# Gripping the strands of archease with a helical minibinder

A surface built from β-strands poses an awkward chemical problem for a small helical binder. Hydrophobic side chains lie among charged and polar ones, and exposed backbone groups need hydrogen-bonding partners once water is pushed aside. The site on bacterial archease considered here offers just this mixture.

Target sequence: MPFEYFEVTAEVGIRAWGSTLSEAFAEAARALFELMVDTRSVRPQKTLSLELSAESLEVLVADWLNRLILERDRTGCVFSEFHVAVTPHKQGFTLIGEICGEPLDRARHDPRIDVKAVTYNHLRVLQQPDRVQVECVLDI

Starting binder, 64 residues: MSEEEKKILQELLDKVKNAKSHEELREIFKEFAKFVQENPEFIDPLNDPQYRAVVKALSEKSQQ

Predicted complex (target, then binder):
């Protein structure tokens, strides 16, 4: 037949900030989950701890957010609390994280959009004396 | 890493092993996060066995 269908990838950008790297990374995680559910309705009943390392802050933030998507998929949970410590070392950066939430309850959590992944295009971590800003594009 | 820092990490590890609630794990994480942010030059997260032990214990306990 002289026609075909092709996929059109939808995207949404996050811009999140704080006074430190750790705050900006935590706010980026909050922004991610607020796209997907009403995080105010998510009870912080289960806690998951994780660690990541990367040679750059841009890779680290993408890996952080993609790891949260992975944990959502692996556990069936959605999260409402995000605690992060990002520290430099001679080979790059390390993140320790704690995320808190509960199994998805479709009636209570008001599911919204599904985020498939964080893309590695247009990643930015902008550092100023009193402000750190993270920008990234999500594949929805 | 100093002997004081090693002691702090051992105390955190003991707290993780003895934690009985989600709330206790959250408080232990806050202490650990404060420690790593206050001591960035002395921590080698890839190679320090006491640091790795705390990370591993927190991860394992949180999945129970």
């Amino acid at each position: 037949m002289p026609f075909e269908y092709f996929e059109v990838t939808a995207e949404v950008g996050i811009r999140a900030w704080g006074s430190t790297l750790s705050e900006a990374f935590a706010e980026a995680a909050r922004a991610l989950f607020e796209l997907m559910v009403d995080t105010r309705s998510v009870r912080p009943q289960k806690t998951l701890s994780l660690e990541l390392s990367a040679e750059s802050l841009e890779v680290l933030v993408a890996d952080w957010l993609n790891r949260l998507i992975l944990e959502r998929d692996r556990t069936g949970c959605v999260f409402s609390e995000f605690h992060v410590a990002v520290t430099p070392h001679k080979q790059g950066f390390t993140l320790i994280g704690e995320i808190c939430g509960e199994p998805l309850d479709r009636a209570r959590h008001d599911p919204r959009i599904d985020v498939k992944a964080v893309t590695y295009n247009h990643l930015r971590v902008l550092q100023q004396p009193d402000r750190v800003q993270v920008e990234c594009v999500l594949d929805i | 890493m100093s002997e004081e820092e090693k002691k702090i990490l051992q105390e955190l590890l003991d707290k993780v092993k003895n934690a009985k609630s989600h709330e206790e794990l959250r408080e232990i994480f806050k202490e650990f996060a404060k420690f790593v942010q206050e001591n960035p030059e002395f921590i080698d997260p890839l190679n320090d066995p006491q640091y790795r032990a705390v990370v591993k214990a927190l991860s394992e306990k949180s999945q129970q």

Every structure and outcome here is a computational prediction, and none has been measured in the lab.

In the starting model, binder helix 2 lies against the target's His83, Ile96 and Glu98, the following loop reaches target His89, and helix 3 follows the strand carrying target Ser49 and Glu51. Each round mutates the baseline, meaning the best design so far, and is judged against it.

## Where helices 2 and 3 meet the strands

Round 1, p.Arg26Ala + p.Arg52Glu + p.Leu58Ala, is computed to be strongly unfavorable. In the baseline, binder Arg26 forms a salt bridge with target Glu81, binder Arg52 forms one with target Glu51, and binder Leu58 grazes target Ser49. The variant cannot be placed reliably on the target. Removing one positive charge and reversing another near glutamates is a plausible cause, though the combination hides each mutation's share.

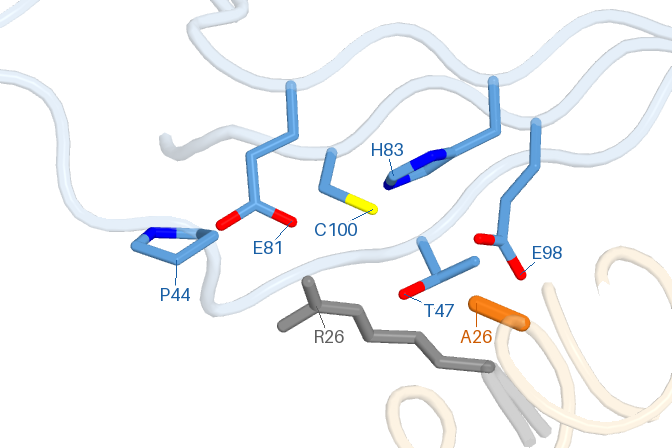
Binder p.Arg26Ala laid onto the baseline pose, with the old side chain gray, the new one orange, and target residues including Thr47, Glu81 and Glu98 blue. Throughout, dashed lines are the polar contacts of just the one model drawn; only those that persist from model to model count as bonds in the text.

In round 2, p.Phe29Gln is expected to hurt badly. From helix 2, the binder's Phe29 rests against target His83, Ile96, Gly97 and Glu98, and with glutamine no dependable binding mode emerges. Glycine has no side chain, so it probably leaves a hollow that a flat ring fills better than a flexible, polar amide.

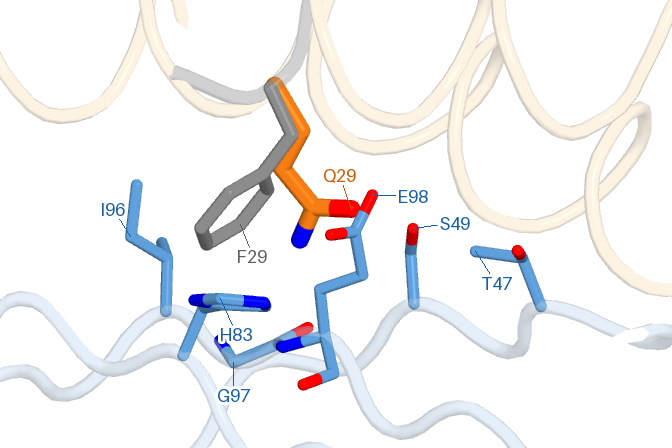
Binder p.Phe29Gln overlaid on the baseline pose near target His83, Ile96, Gly97 and Glu98.

Round 3 makes p.Lys56Ala, and the predicted effect is positive. Neither residue at this helix 3 position holds a steady contact with the target, so contacts do not explain the gain. Alanine favors helices and may steady this one. Ala56 joins the baseline.

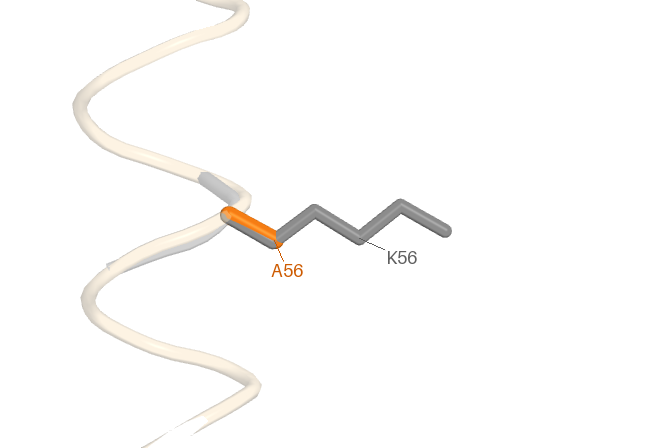
Binder p.Lys56Ala, with no target residue close enough to draw.

For p.Ala33Ile in round 4, the predicted effect is sharply negative. The binder's Ala33, a helical turn beyond Phe29, only brushes target Ala85 and Ile96. With isoleucine the complex has no trustworthy arrangement, suggesting that a branched side chain is hard to fit where helix and strands pass so close.

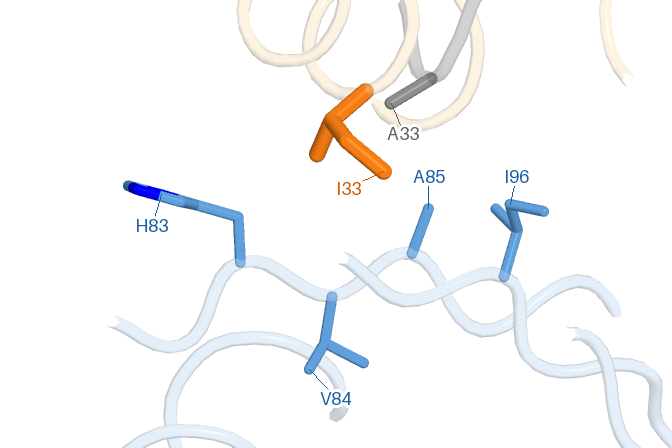
Binder p.Ala33Ile beside target His83, Val84, Ala85 and Ile96.

Round 5, p.Arg26Trp, is expected to hurt greatly. The binder's arginine pairs with target Glu81 while lying against Glu98 and Cys100; the tryptophan variant has no reliable placement. A rigid, neutral ring seems a poor substitute for a flexible cation on this acidic patch.

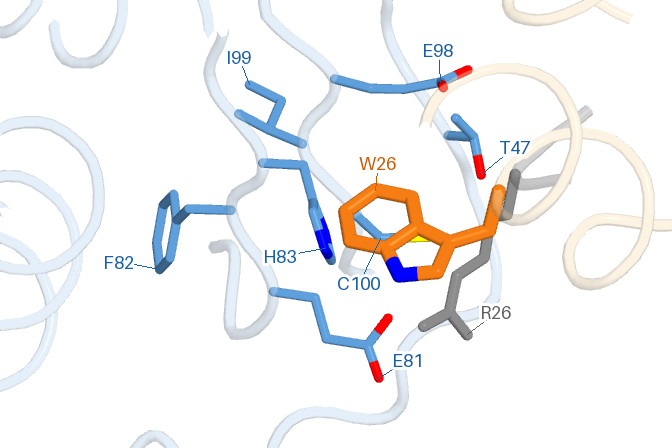
Binder p.Arg26Trp among target Thr47, Glu81, Glu98 and Cys100.

The mutation in round 6, p.Ser62Glu, is computed to be unfavorable. Near the end of helix 3, binder Ser62 touches target Leu48 and Ser49 and hydrogen-bonds to the Ser49 backbone. Glutamate keeps a bond to that backbone, but its packing shifts to target Thr47 and Leu48. A longer, charged side chain may sit less comfortably against the strand, and serine stays.

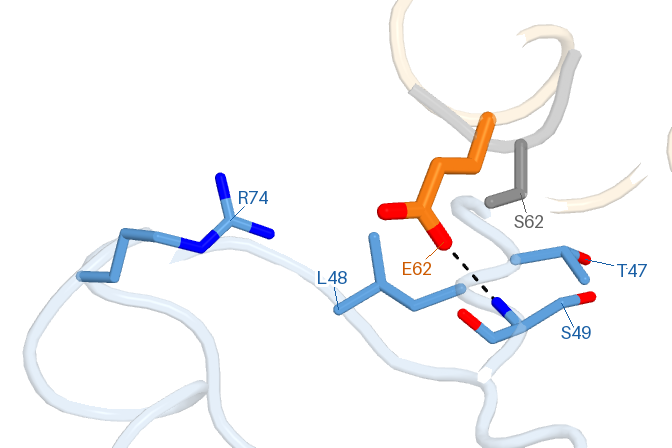
Binder p.Ser62Glu with target Thr47, Leu48, Ser49 and Arg74.

## Helix 1, the loop and the contact face

Round 7 brings p.Leu13Ala, which is expected to help. This position lies in binder helix 1 and has no lasting target contact before or after. Elsewhere, binder Leu58 now settles against target Ser49, so the mutation may act indirectly by adjusting how the helices fit together. The baseline now carries Ala13 and Ala56.

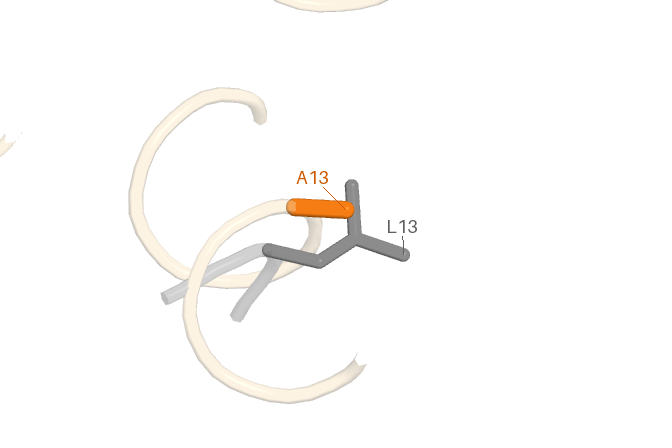
Binder p.Leu13Ala, with no target residue within drawing range.

In round 8, p.Val55His is computed to be highly unfavorable. Binder Val55, on helix 3, leans against target Glu51, whereas the histidine variant's position on the target is uncertain. Although histidine can hydrogen-bond to glutamate, the compact fit of valine appears to matter more here.

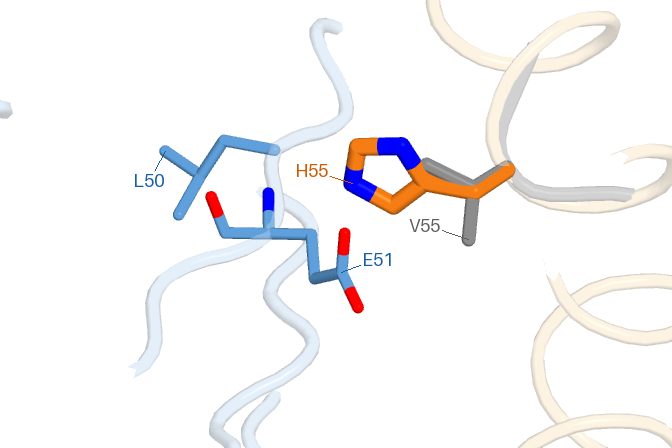
Binder p.Val55His laid onto the baseline pose beside target Leu50 and Glu51.

Round 9 is p.Pro40Ile, with a negative predicted effect. Pro40 in the binder's loop makes no steady target contact, while isoleucine reaches target Pro88, and some packing is added elsewhere. However, binder Gln37 loses its hydrogen bond to target Ser22 and its contact with Ala85, and binder Tyr51 loses its hydrogen bond to target Glu51. Proline may hold the loop in a shape that supports those interactions, and it is retained.

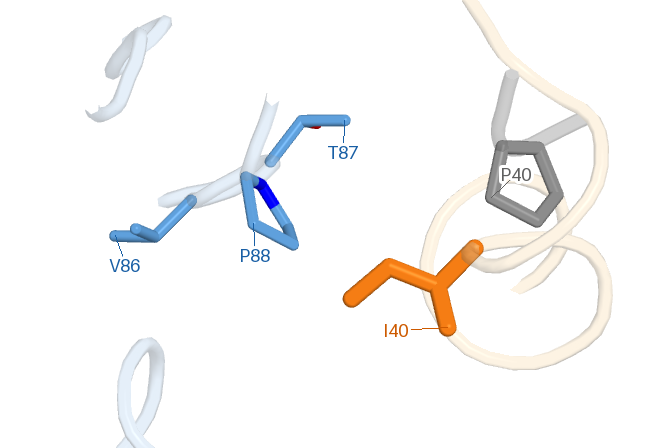
Binder p.Pro40Ile near target Val86, Thr87 and Pro88.

Round 10 combines p.Gln37Tyr + p.Val55Lys + p.Leu58Ser and is expected to hurt severely. In the baseline, these binder positions meet target Ser22 and Ala85, Glu51, and Ser49, respectively. The variant yields no credible docked arrangement. A bulky ring replaces a hydrogen-bonding amide while two hydrophobic side chains turn polar, and any of these changes could be responsible.

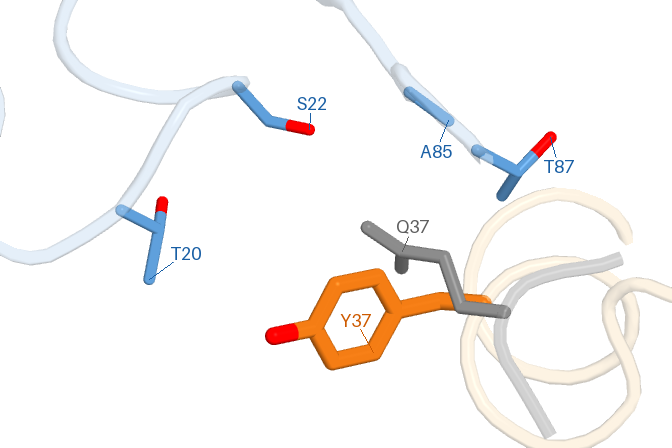
Binder p.Gln37Tyr overlaid on the baseline pose with target Thr20, Ser22, Ala85 and Thr87.

Round 11 applies p.Ala33Ile to the baseline that now includes Ala13, and it is computed to be strongly unfavorable. Alanine's light touch on target Ala85 and Ile96 again gives way to an uncertain complex. The change in helix 1 has apparently not made room for isoleucine.

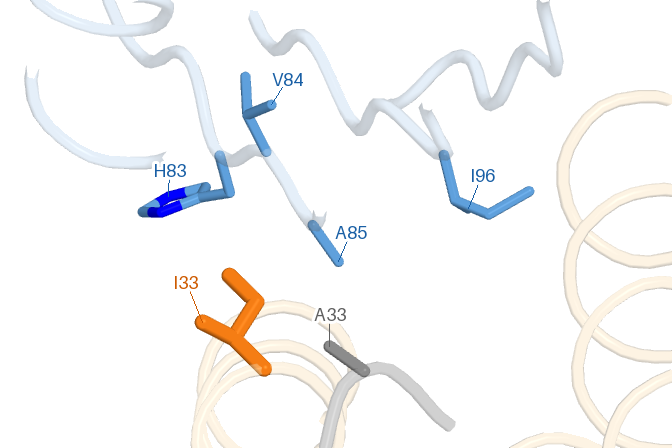
Binder p.Ala33Ile facing target His83, Val84, Ala85 and Ile96.

For round 12, p.Pro45Gln + p.Leu46Ile + p.Ser62Pro, the predicted effect is heavily negative. Beforehand, binder Pro45 rests on target His89, binder Leu46 skims target Ser53 and His89, and binder Ser62 bonds to the target's Ser49 backbone. Afterward, no placement is dependable. Proline at position 62 lacks both a hydroxyl and a backbone NH and could distort the helix, but the loop mutations may also contribute.

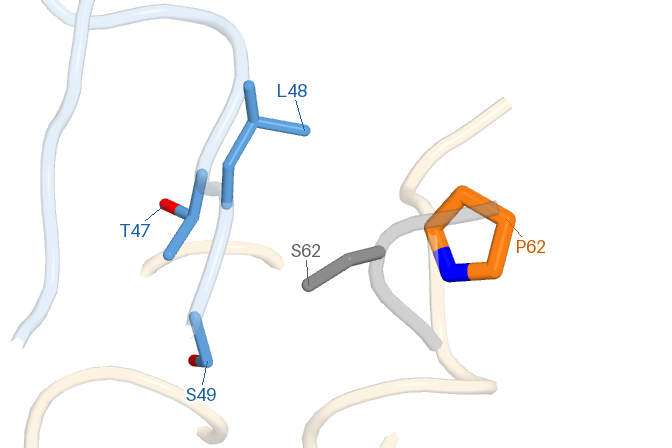
Binder p.Ser62Pro laid onto the baseline pose along target Thr47, Leu48 and Ser49.

Round 13, p.Phe29Trp, is computed to be roughly neutral. Tryptophan keeps the phenylalanine's contacts with target His83, Ile96, Gly97 and Glu98, reaches Val84, and hydrogen-bonds to the Gly97 backbone. Meanwhile binder Gln37 loses its bond to target Ser22, perhaps offsetting those additions. Set beside the glutamine result, this suggests a preference for an aromatic ring, with some latitude in size. The baseline keeps Phe29.

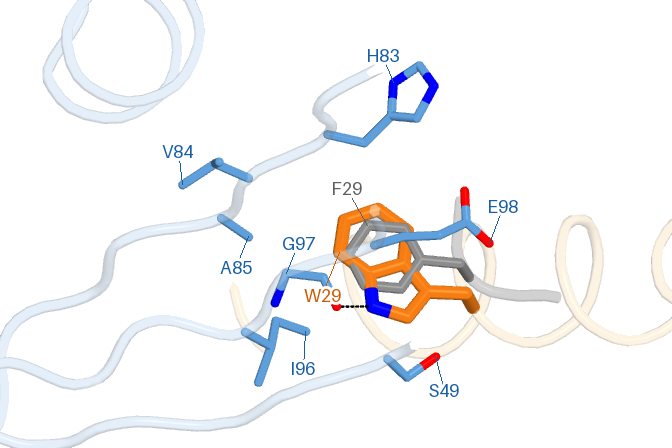
Binder p.Phe29Trp with target His83, Val84, Ile96, Gly97 and Glu98.

## Around the target strand from Gln45 to Glu51

Round 14 introduces p.His22Tyr + p.Phe42Asp + p.Ser59Ile, and the set is computed to be favorable. Early in helix 2, binder His22 touches and hydrogen-bonds to target Thr47; tyrosine gives up that bond and spreads across target Gln45, Lys46 and Thr47. In the loop, binder Phe42 grazes target Lys90, while aspartate has no steady partner. On helix 3, binder Ile59 packs against target Ser49 and Leu50, where serine made no lasting contact.

The binder's Arg26 also rearranges, exchanging its salt bridge with target Glu81 for hydrogen bonds to Thr47 and the backbone of Pro44 and Gln45. Binder Tyr51 loses its bond to target Glu51, and binder Leu58 its packing on target Ser49. Broader coverage of the strand may explain the gain, though no single mutation can claim it. All three enter the baseline.

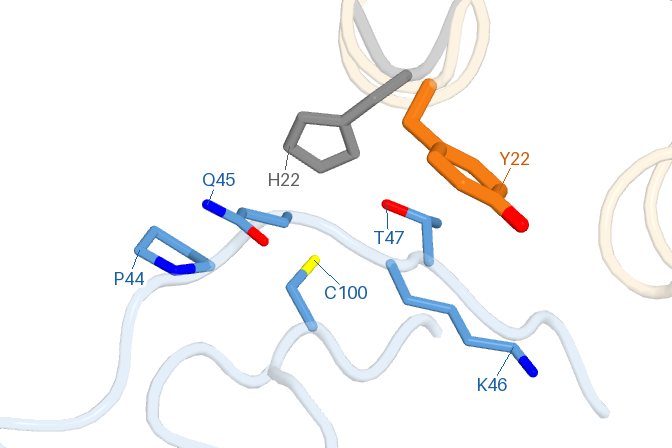
Binder p.His22Tyr beside target Pro44, Gln45, Lys46, Thr47 and Cys100.

In round 15, p.Tyr22His + p.Gln37Glu + p.Leu46Lys is expected to make little difference. Binder His22 covers the same target residues as tyrosine and adds hydrogen bonds to Gln45 and Thr47. Binder Glu37 preserves the contacts with target Ser22 and Ala85, while binder Lys46 lets go of target His89 and Gln91. The binder's Arg26 trades its new hydrogen bonds for the salt bridge with target Glu81. The two polar networks may be comparably good, and the baseline is unchanged.

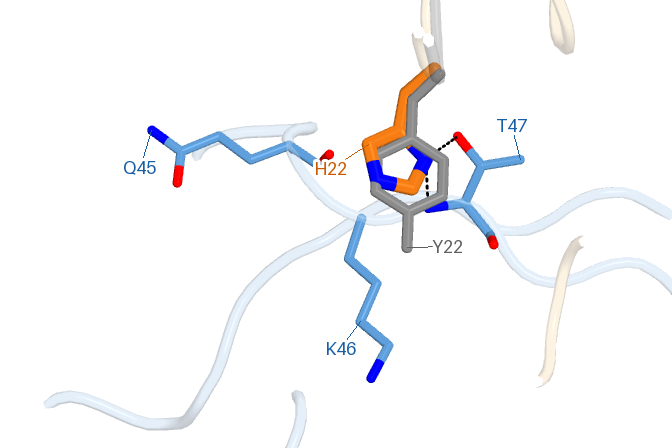
Binder p.Tyr22His with target Gln45, Lys46 and Thr47.

Round 16, p.Tyr22His + p.Ala33Ile + p.Gln37Glu, has a negative predicted effect. Binder His22 hydrogen-bonds to target Thr47 and the Pro44 backbone. Where binder Ala33 only brushes target Ala85, isoleucine presses on His83, Val84 and Ala85, and binder Glu37 scarcely reaches target Ser22. The binder's Arg26 regains target Glu81 but leaves Gln45 and Thr47. Since the other two mutations are tolerated in round 15, suspicion falls on isoleucine, which may nudge helix 2 out of position.

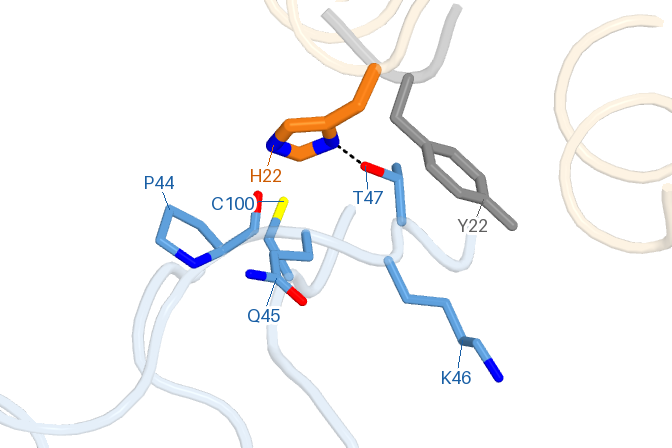
Binder p.Tyr22His near target Pro44, Gln45, Lys46, Thr47 and Cys100.

Round 17 makes p.Met1Gln + p.Tyr22Phe + p.Tyr51Phe, a combination expected to hurt. Binder position 1 has no steady target contact either way. Binder Phe22 keeps target Gln45 and Thr47 but loses Lys46. Binder Phe51 settles on target Ile96, whereas tyrosine lightly touches Glu51, Thr94 and Ile96. The binder's Arg26 again swaps target Gln45 and Thr47 for Glu81. One or both tyrosine hydroxyls may be useful, but this round cannot separate the mutations, and none is kept.

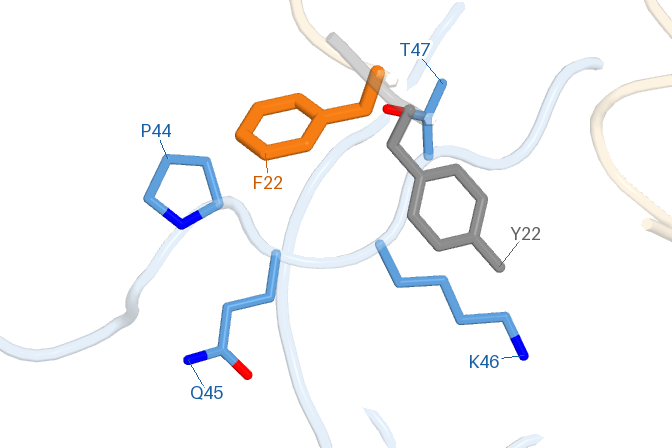
Binder p.Tyr22Phe alongside target Pro44, Gln45, Lys46 and Thr47.

For p.Gln50Glu in round 18, the predicted effect is about neutral. Neither side chain at this helix 3 position engages the target steadily, which may be why the added charge is tolerated. Binder Gln37 loses its packing on target Ala85 at no evident cost. The baseline retains Gln50.

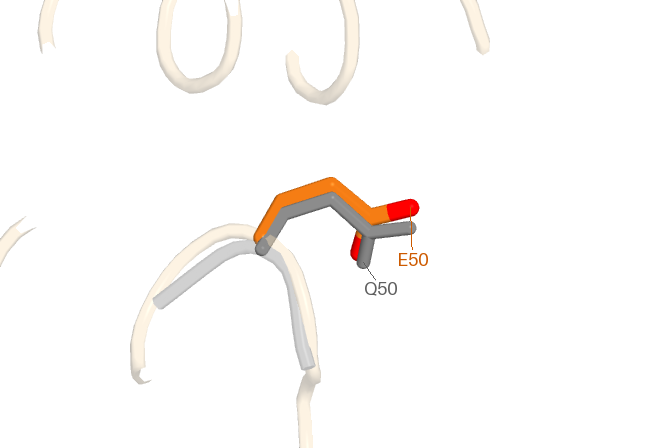
Binder p.Gln50Glu, with no target residue near enough to show.

Round 19, p.Tyr22His + p.Ala33Ile + p.Leu46Lys, is computed to be unfavorable. Binder His22 contacts target Lys46 and Thr47 and bonds to the Thr47 backbone, while the binder's own Lys46 keeps target His89 but loses Gln91. Binder Ile33 again lies against target His83, Val84 and Ala85. Hydrogen bonds disappear between binder Gln37 and target Ser22, and between binder Arg26 and target Gln45 and Thr47, although the Glu81 salt bridge returns. Isoleucine is the likeliest cause, since every variant carrying it at position 33 falls below its baseline.

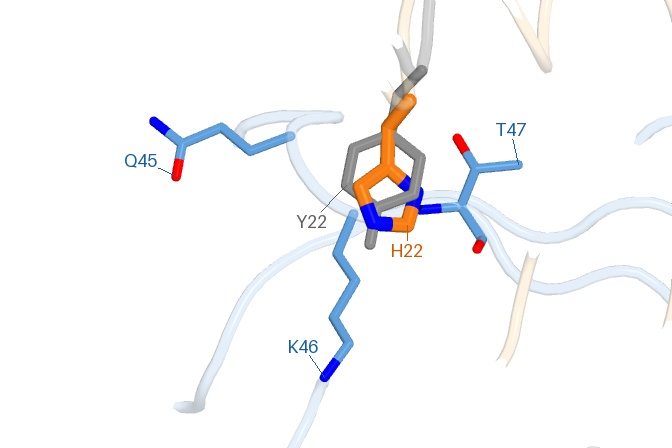
Binder p.Tyr22His next to target Gln45, Lys46 and Thr47.

## The interface as a whole

The best design is the one from round 14, carrying p.Leu13Ala + p.His22Tyr + p.Phe42Asp + p.Lys56Ala + p.Ser59Ile. It is computed to be far more favorable than the start, and its interface is predicted with confidence.

Final binder sequence: MSEEEKKILQELADKVKNAKSYEELREIFKEFAKFVQENPEDIDPLNDPQYRAVVAALIEKSQQ

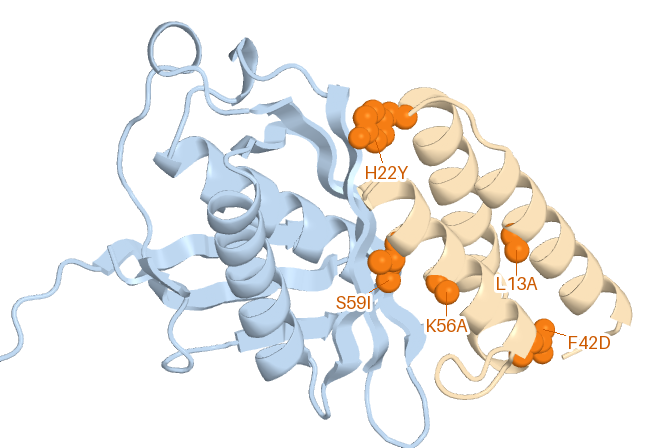
The whole final complex, with the target pale blue, the binder pale orange, and side chains that differ from the start as orange spheres.

On binder helix 2, the predictions favor an aromatic residue at position 29, either phenylalanine or tryptophan, over target Gly97, with binder Phe32 beside it on target Ile96. They favor arginine at 26, which can reach either target Glu81 or the polar groups around Thr47, and a small residue at 33. Position 22 appears to suit a ring with a polar group, tyrosine or histidine. Position 37 accepts glutamine, or glutamate in one combination, as a partner for target Ser22.

On helix 3, the favored design sets Arg52 and a compact Val55 against target Glu51, a hydrophobic Ile59 against target Ser49 and Leu50, and a small Ser62 against the target's Ser49 backbone. The binder's loop keeps Pro40 and lays Pro45 and Leu46 on target His89. Away from the contact face, alanines at binder positions 13 and 56 are each expected to help.

The predictions argue against glutamine at binder position 29, tryptophan at 26, isoleucine at 33 or 40, histidine at 55 and glutamate at 62. Added packing alone is a poor guide on this target, because several variants that gain it also lose hydrogen bonds elsewhere and are computed to be less favorable overall.